# Side-chain choices in a minibinder for a bacterial RNA-binding protein

The target, an RNA-binding protein from Gammaproteobacteria or one domain of it: MSAYLVTLPEAEIPGISGVSADYFCADKENADICAELVRKGEKQASCSMKYWYQTGGKEGPEPMPQVGHLQVVTDWAGVPVAITQMTRVTEARFSDVTAEFAAAEGEGDKSLRWWRNAHWQFFSAECEELGIEMSEDTVLVLEHFRTVWAKPA

The starting minibinder, 67 residues long: MRVPAARKTEERRRERGMYRPGGPVAEAREVYQMIVDAVAESGEPPSPILARLIEQMRALIERRARQ

This is the structural model for those sequences.
Amino acid sequence: MSAYLVTLPEAEIPGISGVSADYFCADKENADICAELVRKGEKQASCSMKYWYQTGGKEGPEPMPQVGHLQVVTDWAGVPVAITQMTRVTEARFSDVTAEFAAAEGEGDKSLRWWRNAHWQFFSAECEELGIEMSEDTVLVLEHFRTVWAKPA
Amino acid sequence: MRVPAARKTEERRRERGMYRPGGPVAEAREVYQMIVDAVAESGEPPSPILARLIEQMRALIERRARQ
């Protein structure tokens, strides 16, 4: 029996819309922690500012995340630890992020309070670097995904 | 939290060198090979669902390479 479980009927699996390999977060410690959370199935969501898909940085806007996208989740060193498939993409203001989403993101103690504190700091730093303002109304793109392969322990 | 790809690309240029010149199809082929290698190294065959997704990825890459 494999280390992962598939709970959805096979007919409900989205078709692949693209592929990528990447780690989460902006530093080694957090990237390695998040990769392990995904490998264990505890991290099933992530988010980013919509700014990156509307305005974008100096290289212009990035493509919106798409349902069906496969990602090889790596640790900081680039070693694969899991494969995920995007299952849902939505938008919410920072103030409207729910405890359910914070728990699905699976970081810290999984509470909304921890989520808000950590992400306010992270997005504020991004906004300062970009010369824009972070506020409770800042729009985030919320991503849900499922782990379809987990590297054995 | 997710760091945008453009920002990570700049960090990688500083650490490891230039952007790869092969474009989106070549990048997708590298990801495909990474998946095949990781599954093979695990010592277990892919689940039926993962096997289907791997085949869909191969087909997508081939289709894009023809256009």

The binder's second and third helices cover a largely hydrophobic patch that includes target Ile16, Val19, Leu70, Val72, Ile83 and Trp149. Its N-terminal loop reaches a more mixed surface around target Asp22, Tyr23, Cys25, Phe122 and Glu126. All structures and outcomes here come from prediction, with no affinity measured.

Each candidate carries one binder mutation and is compared with the current lead, initially the starting design.

## 1. Lys8→Phe

What happens when loop residue Lys8, which rests against target Asp22 and Tyr23, becomes aromatic?

Predicted affinity holds steady, and the mutation is not kept. Phe8 only grazes target Cys25 and Ala26, while binder Ala6 picks up target Trp52, so losses and gains may cancel.

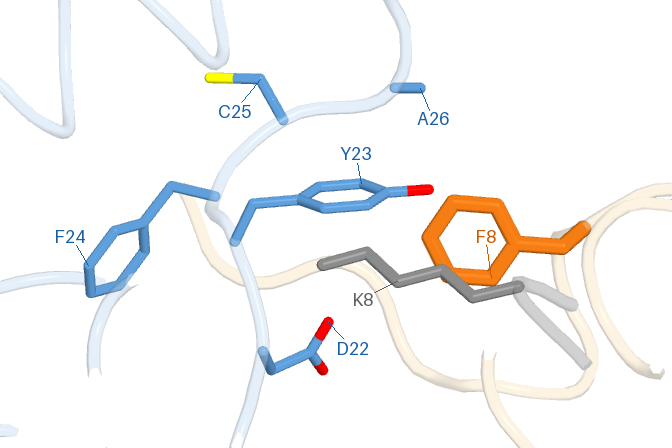
Lys8→Phe, with the old side chain gray, the new one orange and target Asp22 through Ala26 blue. The close-ups each come from a single predicted structure, whose polar contacts are dashed; only those that persist from model to model count as bonds in the text.

## 2. Met1→Asp

Met1 lies against target His119 and Phe122. How does a short acid fare there?

The predicted effect is neutral, so methionine stays. Asp1 has no stable partner, but the binder shifts and its Arg13 forms a salt bridge with target Glu62, perhaps offsetting the lost packing.

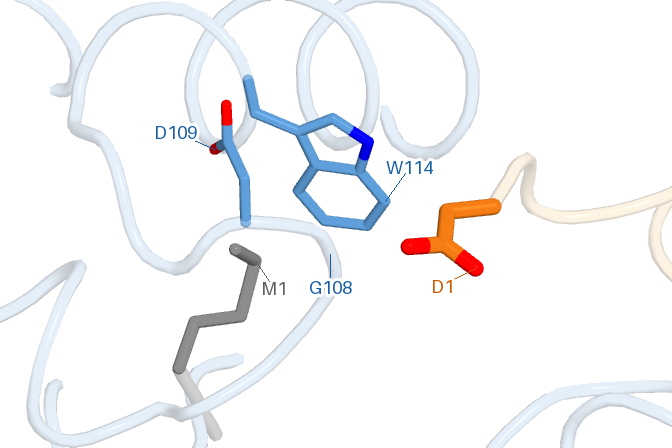
Met1→Asp near target Gly108, Asp109 and Trp114, with the old binder overlaid on the new pose.

## 3. Val3→Ile

Val3, in the same loop, touches target Cys25, Ala26 and Phe122. Does an extra carbon matter?

The two designs are level by the score, and valine remains. In a shifted pose, Ile3 retains only target Phe122, suggesting that the other contacts contribute little here.

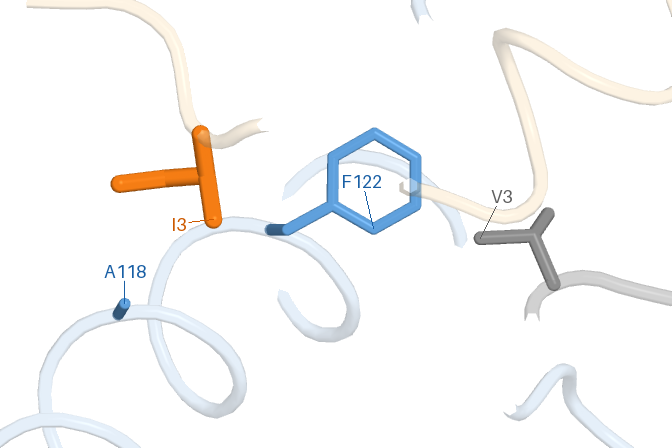
Val3→Ile beside target Ala118 and Phe122.

## 4. Met57→Leu

On the third helix, Met57 meets target Val19. What does a branched side chain do?

The mutation is predicted to improve binding, and this candidate becomes the current lead. Leu57 contacts target Ile16 as well as Val19. Being compact and less flexible than methionine, leucine probably fits these aliphatic neighbors more snugly.

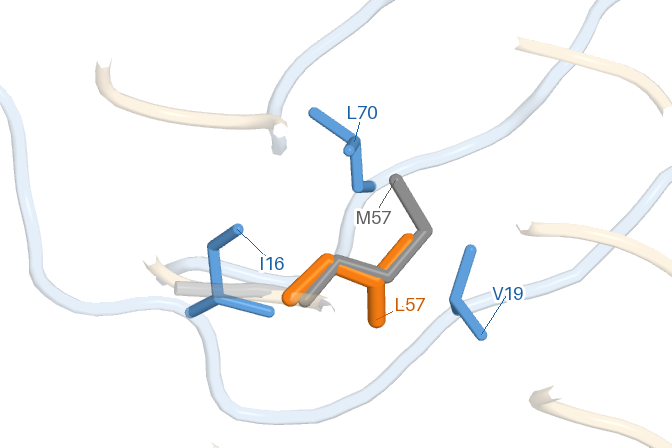
Met57→Leu among target Ile16, Val19 and Leu70.

## 5. Ala5→Asn

Loop residue Ala5 has no lasting contact with the target. What if it carries an amide?

Predicted binding is essentially unchanged, and alanine stays. Asn5 finds no consistent partner either, so its capacity for hydrogen bonding apparently goes unused.

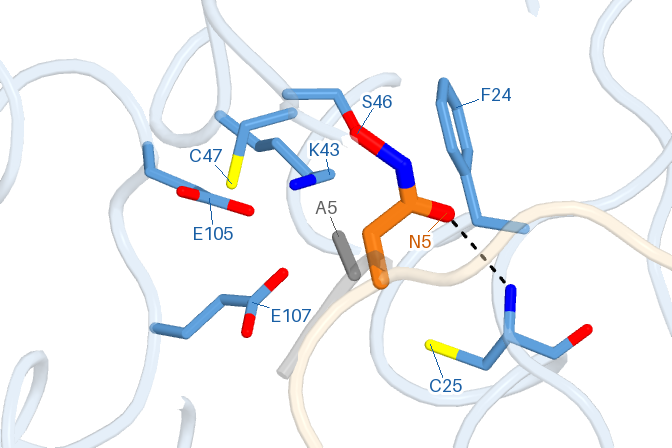
Ala5→Asn with nearby target residues including Cys25, Ser46 and Glu105.

## 6. Arg12→Glu

Arg12, on the first helix, brushes target Tyr23 and Ala26. What follows from reversing its charge?

The modelled interaction is about as strong as before, and the current lead stands. Glu12 makes no steady contact, while binder Arg16 gains a hydrogen bond to target Tyr23. Position 12 seems peripheral in this pose.

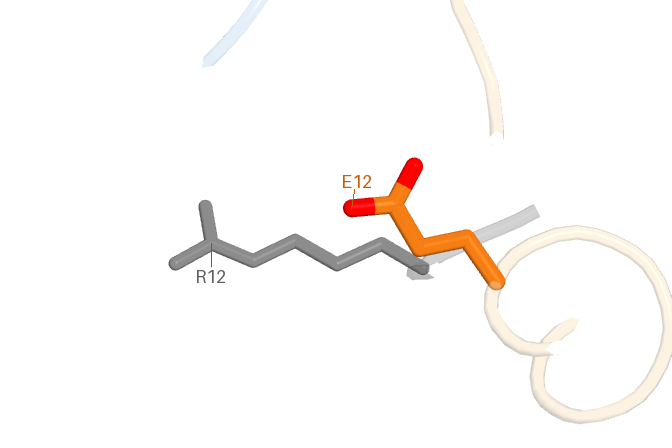
Arg12→Glu, with no target residue close enough to draw.

## 7. Lys8→Phe

With Leu57 in place, Lys8 forms a salt bridge with target Asp22 and a hydrogen bond to the backbone of target Tyr23. How does phenylalanine compare?

It ties by the score and is set aside. The ring can make neither polar interaction and only skims target Asp22 and Cys25. The contacts do not explain why this costs so little.

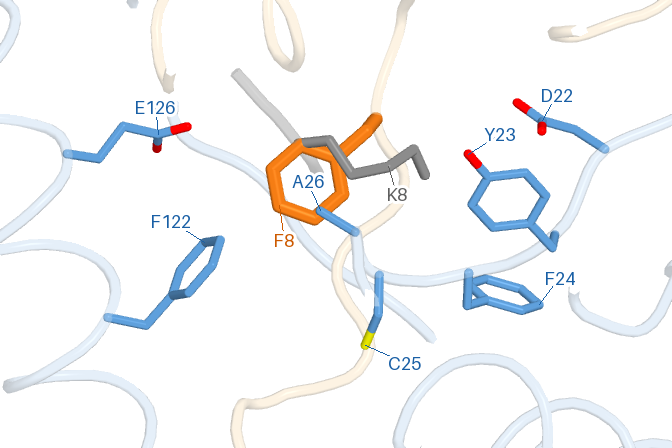
Lys8→Phe near target Asp22 through Ala26, Phe122 and Glu126.

## 8. Leu57→Trp

Leu57 sits against target Ile16 and Val19. What comes of a much larger hydrophobic residue?

Predicted affinity falls sharply, so leucine is retained. Trp57 touches target Val19 and Leu70 but gives up Ile16, and binder Arg64 loses its hydrogen bond to the backbone of target Ser17. The indole is probably too bulky for the third helix to seat well.

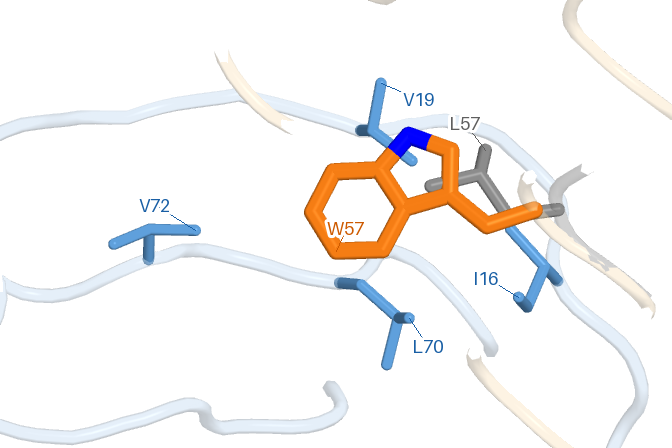
Leu57→Trp among target Ile16, Val19, Leu70 and Val72.

## 9. Arg16→Tyr

Arg16, on the first helix, leans on target Tyr23 and Trp76. How does tyrosine do beside these rings?

Predicted affinity hardly moves, and arginine stays. Tyr16 packs against target Tyr23 and Gly78 and hydrogen-bonds to the target backbone at Trp76 and Gly78. As the pose shifts, binder Lys8 and Arg64 lose hydrogen bonds, which may balance the gain.

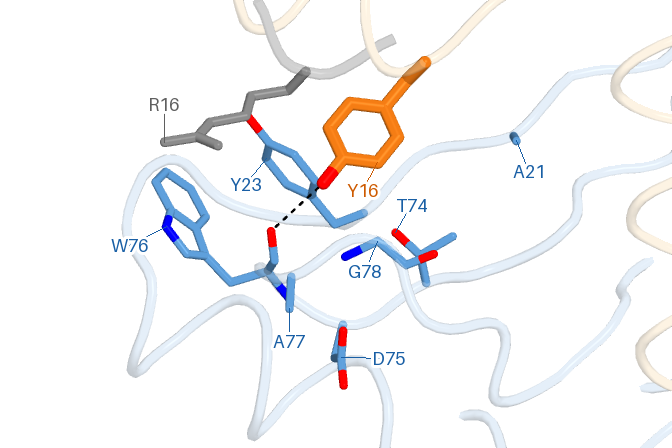
Arg16→Tyr near target Tyr23, Trp76 and Gly78.

## 10. Lys8→Met

Lys8 still engages target Asp22 and Tyr23. What about an uncharged chain of similar length?

No clear change in binding is predicted, and the mutation is dropped. Met8 only brushes target Asp22. In the altered pose, binder Arg12 hydrogen-bonds to target Tyr23 and binder Arg16 meets target Asp22, possibly standing in for lysine.

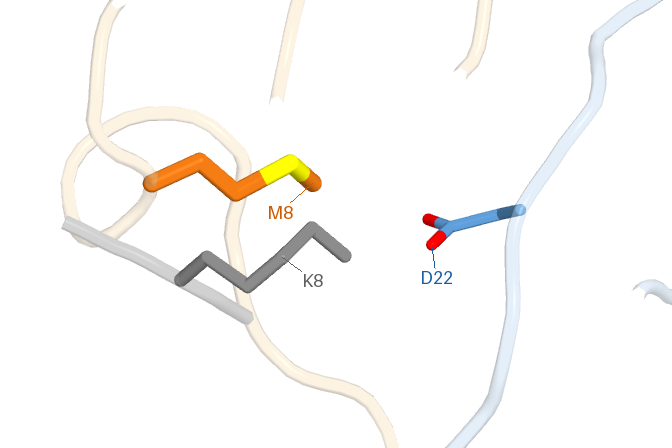
Lys8→Met beside target Asp22.

## 11. Ala28→Gln

Ala28, on the second helix, just reaches target Val19. What does a longer, polar side chain change?

The modelled interaction gets stronger, making this the current lead. Gln28 packs against target Val19, plausibly through its methylene groups. The binder also shifts, and its Tyr19 forms a backbone-to-backbone hydrogen bond with target Ala21, while its Lys8 leaves target Tyr23. Both the longer reach and the new pose may contribute.

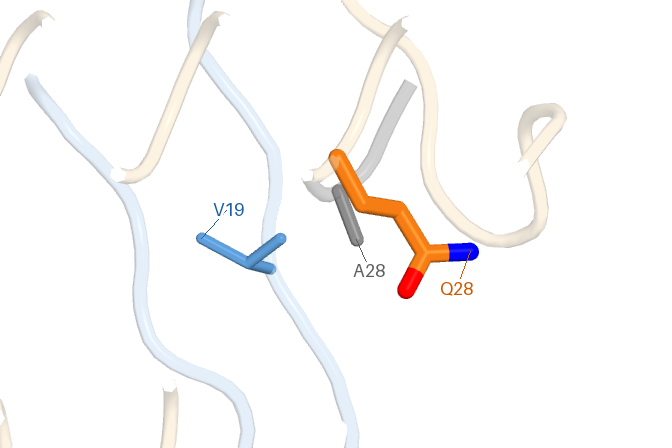
Ala28→Gln beside target Val19.

## 12. Val39→Phe

Further along that helix, Val39 rests on target Trp149. What happens when ring meets ring?

The predicted effect is strongly negative, and valine stays. Phe39 still touches target Trp149, but the pose moves: binder Met1 gains backbone hydrogen bonds, while binder Arg12 loses a salt bridge to target Asp22. These trades do not clearly explain the drop, though the larger side chain may crowd the helix.

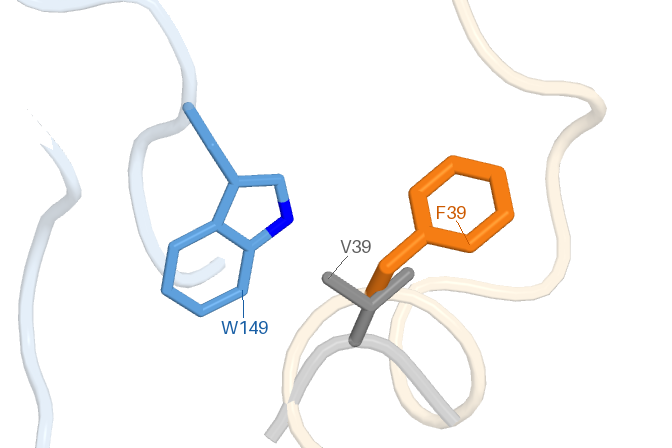
Val39→Phe beside target Trp149.

## 13. Leu50→Met

Leu50 contacts target Trp149 from the third helix. Does a more flexible chain make a difference?

Predicted binding stays much the same, so the current lead holds. Met50 adds target Ile83 and Val148, but binder Leu53 loses target Gln85 as the pose adjusts. The position appears to accept either medium-sized hydrophobic residue.

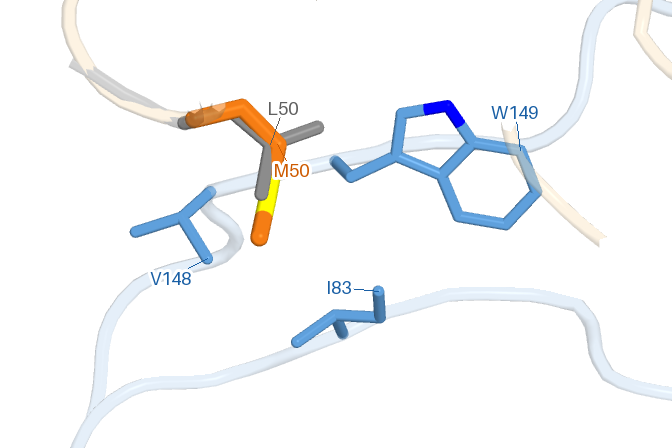
Leu50→Met among target Ile83, Val148 and Trp149.

## 14. Arg13→Lys

On the first helix, Arg13 lies against target Trp52 and forms a salt bridge with target Glu62. How does another positive residue perform?

It is comparable by the score and is not adopted. Lys13 holds neither contact in the shifted pose, which suggests that these interactions are dispensable.

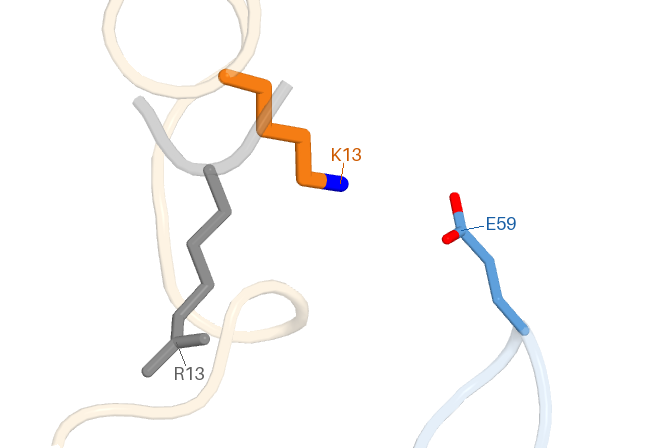
Arg13→Lys near target Glu59.

## 15. Ala6→Arg

Loop residue Ala6 lightly touches target Ala125 and Glu129. What does a positive charge do near that acid?

The predicted effect is negligible, and alanine remains. The binder moves, leaving Arg6 without a stable partner. A nearby opposite charge seems insufficient to fix this loop in place.

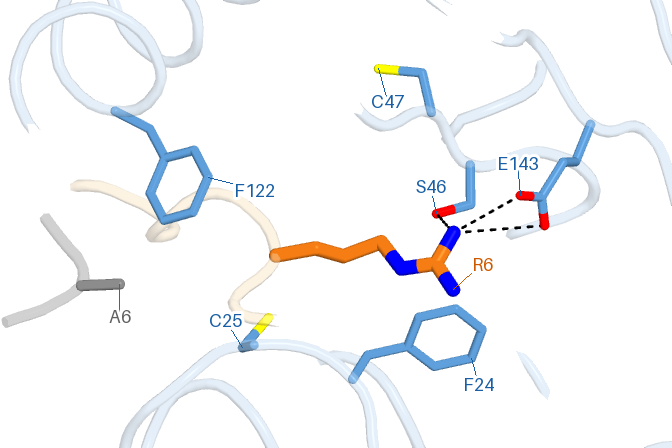
Ala6→Arg near target Cys25, Phe122 and Glu143.

## 16. Leu53→Pro

Leu53, within the third helix, nestles among target Ile16, Leu70, Gln85 and Val148. What is the effect of proline?

The mutation is predicted to impair binding severely and is discarded. Pro53 keeps only target Ile16 and Leu70, and the pose changes. Proline has less reach and lacks a backbone NH, so it likely both underfills the site and distorts the helix.

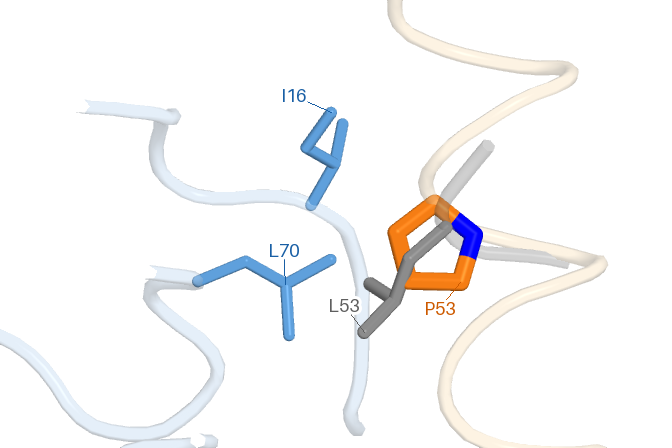
Leu53→Pro beside target Ile16 and Leu70.

## 17. Lys8→Phe

In the current lead, which carries Gln28 and Leu57, Lys8 merely grazes target Glu129. How does phenylalanine fare in this setting?

Predicted affinity rises, and the mutation is kept. Phe8 makes only a glancing contact with target Glu59, which cannot explain the gain. The pose shifts, however: the backbone of binder Met1 hydrogen-bonds to target Cys25, Glu105 and Glu107, while binder Arg12 leaves target Asp22, Tyr23 and Ala26. Because this mutation is neutral in candidates 1 and 7, its benefit is probably indirect and dependent on the Gln28 background, where lysine has little left to lose.

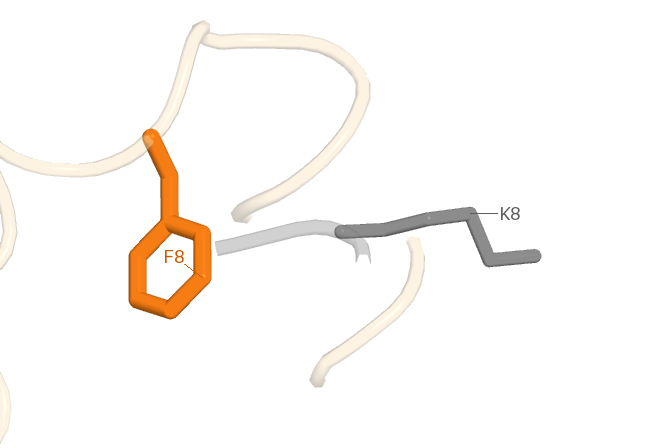
Lys8→Phe, with the old binder overlaid on the new pose and no target residue near enough to show.

## What does this target want from a binder?

Candidate 17 is the best design overall. Combining Met57→Leu, Ala28→Gln and Lys8→Phe, it is far superior to the start by the score, and its interface is predicted with confidence.

Its sequence: MRVPAARFTEERRRERGMYRPGGPVAEQREVYQMIVDAVAESGEPPSPILARLIEQLRALIERRARQ

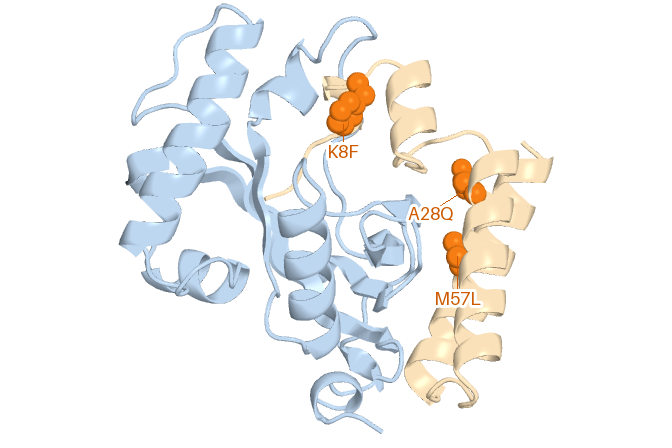
The final complex, with the target pale blue, the binder pale orange and side chains that differ from the start as orange spheres.

The predictions favor two helices presenting modestly sized hydrophobic side chains. Binder Val31, Met34 and Ile35 cover target Val19, Ala21, Val72 and Ile83, while binder Ala38, Val39 and Leu50 meet target Trp149. Leucine is preferred at binder positions 53 and 57, beside target Ile16, and position 50 also tolerates methionine. At position 28, glutamine's reach toward target Val19 is favored over alanine.

In the final model, the binder's N-terminal loop attaches through backbone hydrogen bonds and packing, with salt bridges from binder Arg2 to target Glu143 and from binder Arg7 to target Glu126 and Glu129. Most mutations in this loop and the first helix rearrange contacts without changing predicted affinity, and Phe8 is favored only in the design carrying Gln28.

The predictions argue most strongly against bulky aromatics at binder positions 39 and 57, and against proline at position 53.